# Mutating a minibinder against a DUF2507 domain-containing protein

The target is a DUF2507 domain-containing protein from Bacillales.

Target sequence: MSTVKLSQWEMMLLETARANGFVDEEIIHKLRTDNRQAFADVEGGRYDFSDLFELAQQDPFTLETAIREGYQIKFTTINGVKFLLNKRFGLTAETDYQVQETALDQIRLTDDALAAVHSTLSPNWRIIELEKQPVQKETIVRIELAQ

Starting binder: SKRYFNMLFNMLEEVMRKAKEVAGRNSRIYRSILIQLLMIGRMIRRYQPEVEEEEEEEEEDEEEEFRQESAFFALHMKLLDLEQIIRRLEKEAQ

Computed backbone of the complex, before any changes:
């Protein structure tokens, strides 16, 4: 039983919908009914959600499993990691963590958020725990390319 | 692809519009932002379809698709970063 996989593009669309107030079952309902206008006004209409609807038509089990159970990103770039951190956890580069050439450093994550990031990133990224803060249930981490 | 170009171009226009609305307040900082936006615009035009793409080439592999997606994300994130800077400058001007 393997974790389902999404592209960075599909992750971008899903996490943008989530960040804009759509709950998971609402997203699944819009996708099932092929309601292509459901996300038309998200962030001023900036995003084209067509690929998410196409995935839902071609492989609804994969998309709904990804939404309900979680997913891994097929290939994640540093910009995909930044995007994920921003949309899911509200973290902003150079404000909440430091950006390096091949790494993001000093990222403060709750233990639940850390587990989610660990399962979502593609294996080309390594997460290094820099400091655990057990009272706050947070960990400061570095996310870097696993070369 | 045409989808990547349309999304990036529309976003560039919106961020440019916002930058011009605040450009007169600190010309040094806003000029730097505008220069970055112009450079991004040049990079986005590399995705502009010059020839009508009537048939999808089945020989385009996953590596080329990944490279195009990665380039899109790089440009998209640059635009988001600039937009955030512009929003902070607008808020501080209140």
């Amino acid at each position: 039983m393997s974790t389902v996989k999404l592209s960075q593009w599909e992750m971008m669309l899903l996490e943008t919908a989530r960040a804009n107030g759509f709950v998971d079952e609402e997203i699944i309902h819009k996708l099932r009914t092929d309601n292509r206008q459901a996300f038309a006004d998200v962030e001023g209409g900036r995003y084209d959600f067509s690929d998410l609807f196409e995935l839902a038509q071609q492989d609804p089990f994969t998309l709904e499993t990804a939404i309900r159970e979680g997913y891994q990103i097929k290939f994640t770039t540093i910009n995909g990691v930044k995007f994920l951190l921003n949309k899911r956890f509200g973290l902003t580069a150079e404000t909440d963590y430091q950006v390096q050439e091949t790494a993001l450093d000093q990222i403060r994550l709750t233990d639940d958020a850390l587990a989610a990031v660990h399962s979502t990133l593609s294996p080309n990224w390594r997460i290094i725990e820099l400091e655990k803060q057990p009272v706050q249930k947070e960990t400061i981490v570095r996310i870097e390319l696993a070369q | 692809s045409k989808r990547y170009f349309n999304m990036l171009f529309n976003m560039l226009e919106e961020v440019m519009r916002k930058a011009k609305e605040v450009a007169g307040r600190n010309s040094r900082i806003y000029r730097s932002i505008l220069i970055q936006l112009l450079m991004i615009g040049r990079m986005i035009r590399r995705y502009q379809p010059e020839v009508e793409e009537e048939e999808e080439e089945e020989e385009e592999d996953e590596e080329e698709e990944f490279r195009q997606e990665s380039a899109f994300f790089a440009l998209h994130m640059k635009l988001l970063d600039l937009e955030q800077i512009i929003r902070r400058l607008e808020k501080e001007a209140q």

Every structure and binding outcome here is a computed prediction, not a measurement.

## E69D+E83K

Problem: On binder helix 3, E69 hydrogen-bonds to the backbone of target W9, and E83 forms a salt bridge with target R46. What does E69D+E83K do?

Solution: It is predicted to be strongly deleterious, so the starting design remains the baseline. No reliable binding mode emerges. Aspartate may fall short of the backbone, and lysine may repel R46.

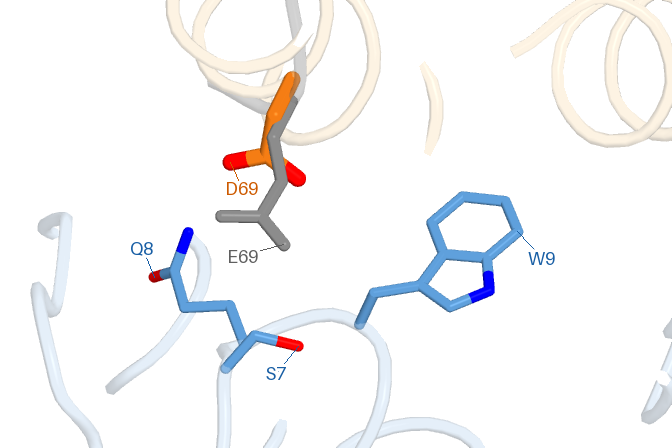
E69D is overlaid on the earlier pose near target S7, Q8 and W9, with the old side chain gray, the new one orange and target residues blue. Here and below, any dashes link polar atoms that lie close in one sampled model; the description keeps to bonds found in a majority of the models.

## Y4L+E83K

Problem: Y4, on binder helix 1, rests against target W9, while binder E83 pairs with target R46. How does Y4L+E83K fare?

Solution: The mutant ranks far worse and is discarded. Its placement is uncertain. Both mutants so far reverse the charge facing R46, which makes E83K a suspect, though neither isolates it.

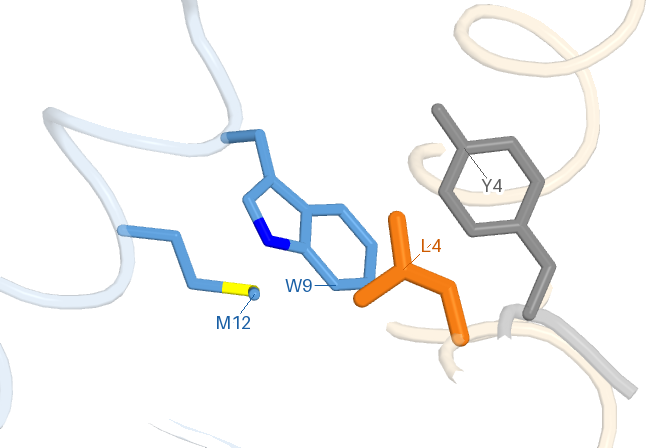
Y4L is overlaid on the earlier pose beside target W9 and M12.

## M11E+F72M+H76I

Problem: Binder M11 touches target R46, and binder F72 lies against target W9 and M12. Binder H76 hydrogen-bonds to target Y47 and contacts target F83. What follows from M11E+F72M+H76I?

Solution: The combination is computed to be highly unfavorable, and the baseline stands. The model cannot settle on a complex, perhaps because removing two rings disrupts packing against the target's aromatic patch.

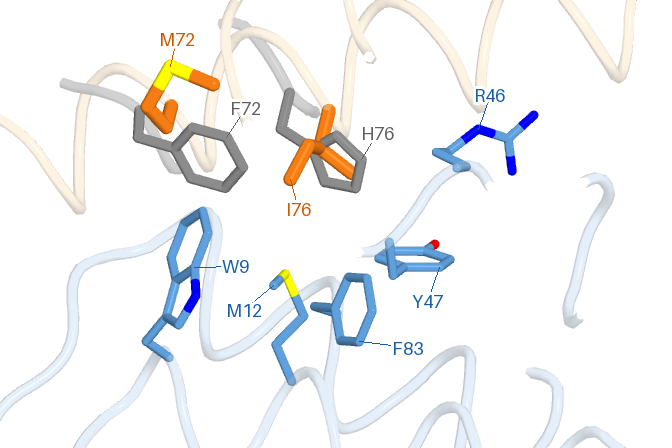
H76I and F72M appear with target W9, M12, R46, Y47 and F83.

## F66R+A74P

Problem: On binder helix 3, F66 meets target F75 and A74 grazes target N79. What is the effect of F66R+A74P?

Solution: The pair ranks far worse and is dropped. No dependable pose is found. Proline probably distorts the main contact helix, while arginine puts a charge into an aromatic contact.

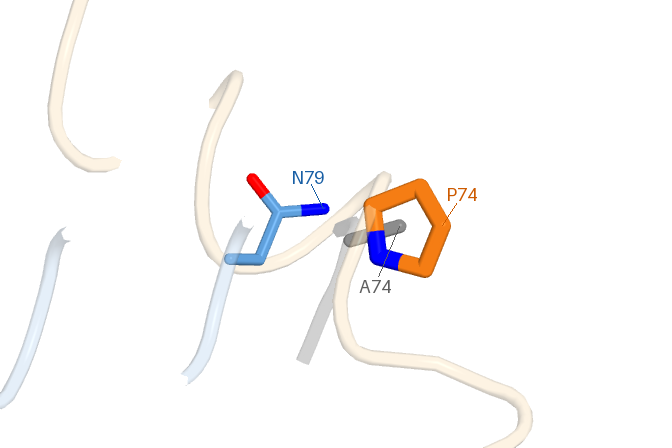
A74P is superimposed on the earlier pose near target N79.

## R3L+K18V+M77L

Problem: Binder R3 touches target D48 and pairs with target D51, while binder K18 sits near the similarly charged target R46. Binder M77 contacts target N79, K82 and F83. Where does R3L+K18V+M77L rank?

Solution: It ranks far worse, leaving the baseline unchanged. The binder has no clear placement. Any relief of repulsion near R46 is apparently outweighed, but the responsible mutation cannot be identified.

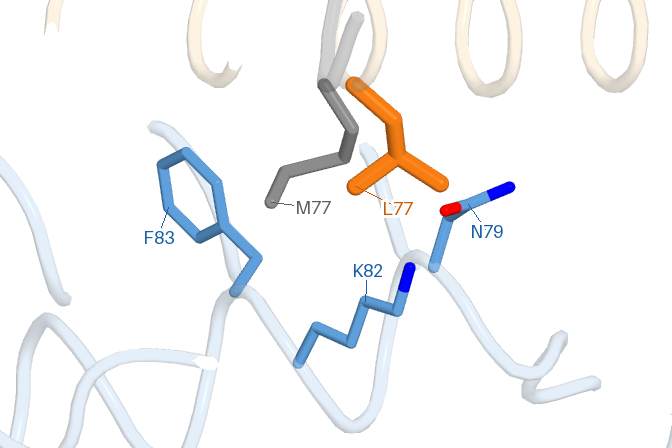
M77L is overlaid on the earlier pose with target N79, K82 and F83.

## Y4M+H76L+Q84R

Problem: Binder Y4 contacts target W9, binder H76 engages target Y47 and F83, and binder Q84 brushes target T92. What happens with Y4M+H76L+Q84R?

Solution: This mutant is predicted to be beneficial and becomes the baseline. M4 keeps the W9 contact, L76 keeps F83 but gives up Y47, and R84 settles against T92. Binder M7 also gains contact with target M12. Better nonpolar packing may repay the lost hydrogen bond, though no single mutation can take the credit.

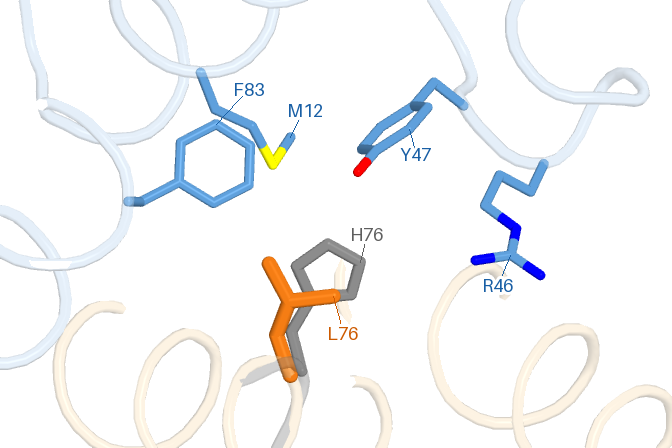
H76L is shown among target M12, R46, Y47 and F83.

## M77E+E83F

Problem: Binder M77 lies against target N79, K82 and F83, and binder E83 pairs with target R46. How does M77E+E83F compare?

Solution: Computed to be very unfavorable, it is set aside. The binder adopts another pose, in which neither new residue holds a consistent contact. Placing a charge against F83 while removing a salt bridge probably undermines the original arrangement.

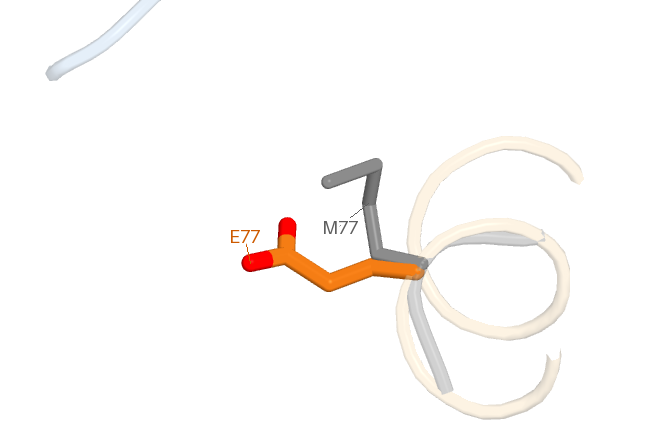
M77E is shown with the old binder overlaid on the new pose and no target residue near enough to draw.

## S70A+M77I

Problem: On binder helix 3, S70 skims target T77, and M77 meets target N79, K82 and F83. What does S70A+M77I bring?

Solution: It ranks better, and both mutations carry forward. A70 and I77 keep the same partners, so the contacts do not explain the gain. Alanine may stabilize the helix, or isoleucine may fit more snugly.

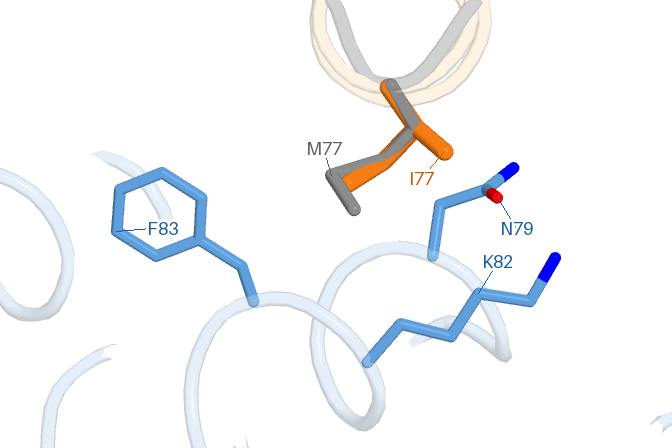
M77I appears beside target N79, K82 and F83.

## K2P+M11F+E14D

Problem: On binder helix 1, K2 has no lasting target contact, M11 leans on target R46, and E14 forms a salt bridge with that arginine. What comes of K2P+M11F+E14D?

Solution: The set is predicted to be strongly deleterious and is not kept. F11 still touches R46, but D14 loses the bridge, plausibly because it is shorter. Binder R3 also loses target S50, and binder E69 and F73 lose their links to target W9, suggesting a wider disturbance.

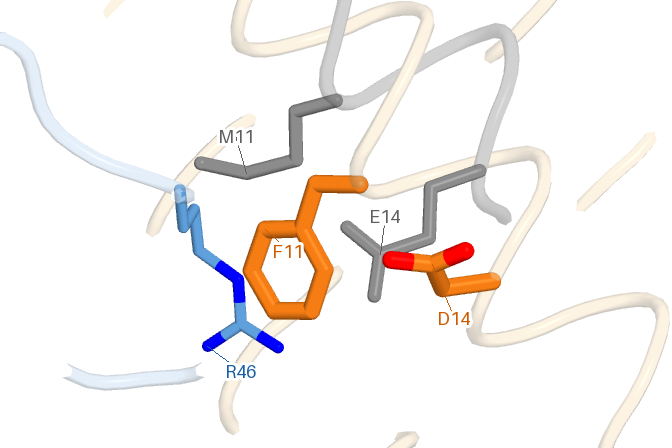
M11F and E14D are drawn with target R46.

## S1N+M11F

Problem: Binder S1 sits in a loop without a regular target partner, and binder M11 contacts target R46. How does S1N+M11F fare?

Solution: It ranks far worse, so the baseline holds. No trustworthy complex is modeled. Since position 1 lies outside the interface, the rigid ring of F11 is the likelier cause.

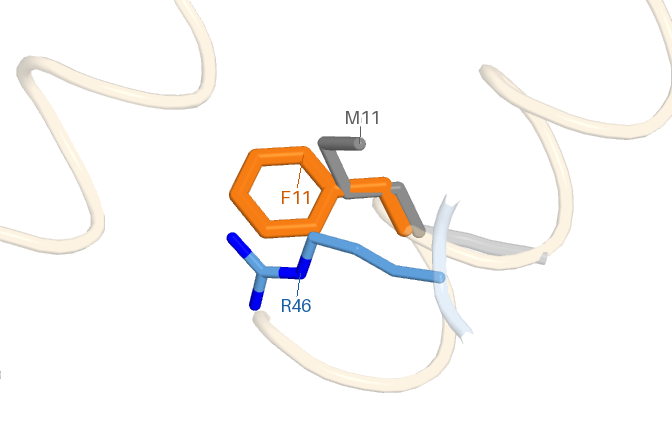
M11F is superimposed on the earlier pose next to target R46.

## R3V+I29A+L34K

Problem: Binder R3 now touches target D48 and S50 and forms salt bridges with target D51 and E54. I29 and L34, on binder helix 2, lack stable target contacts. What does R3V+I29A+L34K do?

Solution: The mutant is computed to be favorable and becomes the baseline. V3 gives up the bridges and nestles against target W9 and D48, while A29 and K34 remain outside the interface. Covering W9 may be worth more than exposed charge pairs, although helix 2 could contribute indirectly.

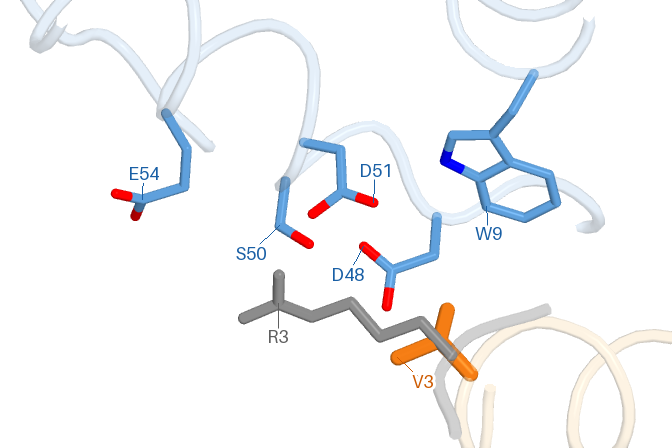
R3V is shown with target W9, D48, S50, D51 and E54.

## I77A+L80S

Problem: Binder I77 and L80 both press on target F83, with I77 also reaching target N79 and K82. What is expected of I77A+L80S?

Solution: The pair is predicted to be highly deleterious and is discarded. The pose changes, and neither small residue maintains contact. F83 probably needs larger hydrophobic neighbors.

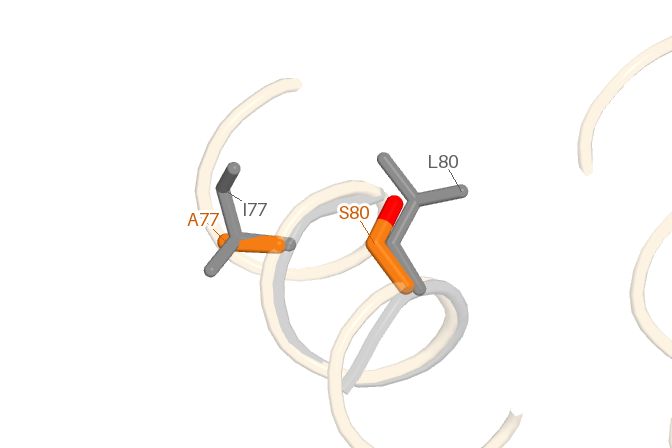
I77A and L80S appear with the old binder overlaid on the new pose and no target residue within drawing range.

## E62R+L80I+E83R

Problem: On binder helix 3, E62 has no persistent target partner, L80 touches target F83, and E83 pairs with target R46. Where does E62R+L80I+E83R land?

Solution: It ranks far worse than the baseline, which stays. Its binding mode is unresolved. A positive charge at 83 may again repel R46, though altered branching at 80 could also matter.

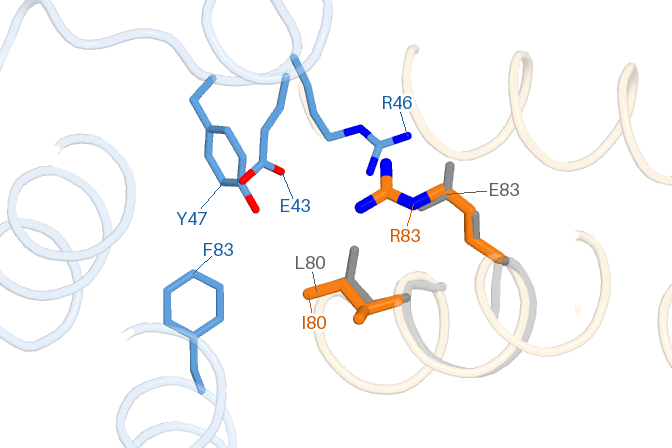
L80I and E83R are overlaid on the earlier pose with target E43, R46, Y47 and F83.

## I40T+F66E

Problem: I40, on binder helix 2, lies outside the interface, while binder F66 rests on target F75. What results from I40T+F66E?

Solution: This combination is computed to be very unfavorable and is dropped. The binder cannot be placed reliably. Like arginine earlier, glutamate may be a poor partner for F75, but threonine could also weaken the binder's fold.

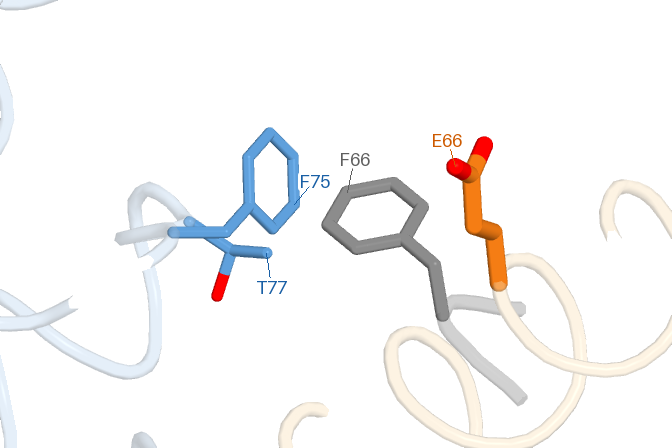
F66E is drawn near target F75 and T77.

## E62F+F72M

Problem: Binder E62 makes no sustained target contact, and binder F72 covers target W9 and M12. How does E62F+F72M compare?

Solution: It ranks far worse and is not retained. Neither new residue holds onto the target. Binder V3 loses target W9, and binder E69 loses its packing and backbone hydrogen bond with target Q8. The F72 ring may brace this region, although F72M is never tested alone.

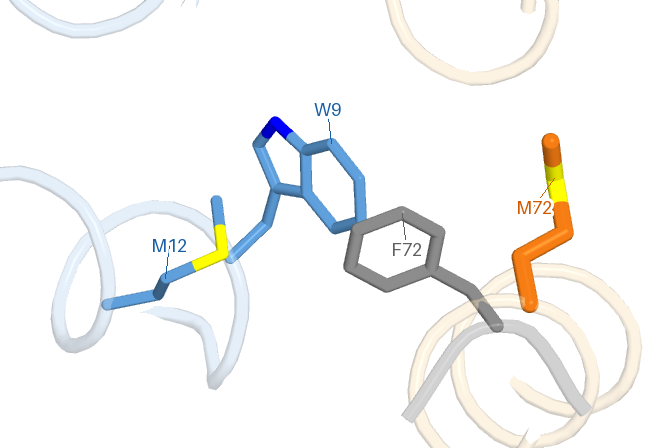
F72M appears with target W9 and M12.

## What this target wants

The best design carries R3V+Y4M+I29A+L34K+S70A+H76L+M77I+Q84R and ranks far better than the start, with a confidently modeled interface.

Final binder: SKVMFNMLFNMLEEVMRKAKEVAGRNSRAYRSIKIQLLMIGRMIRRYQPEVEEEEEEEEEDEEEEFRQEAAFFALLIKLLDLERIIRRLEKEAQ

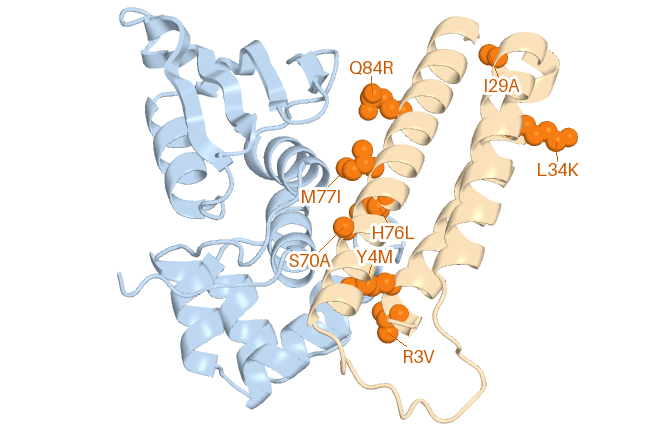
The final complex shows the target in pale blue and the binder in pale orange, with side chains that differ from the start as orange spheres.

The predictions favor a hydrophobic face built from binder helices 1 and 3. Nonpolar V3, M4 and M7 join aromatic F72 and F73 around target W9. Binder F73 also reaches target F83, alongside the binder's aliphatic L76, I77 and L80, and binder F66 supplies a ring for target F75.

Among polar contacts, the models favor glutamates at binder 14 and 83 for target R46, and at binder 69 for the backbone of target Q8 and W9. Binder R84 adds packing against target T92. The salt bridges of binder R3 and the hydrogen bond of binder H76 appear dispensable.

Because every mutant combines mutations, the warnings are inferences. In the binder, the predictions argue against positive charge at 83, charge at 66 or 77, small residues at 77 and 80, shortened acids at 14 and 69, phenylalanine at 11, methionine at 72, and proline within helix 3.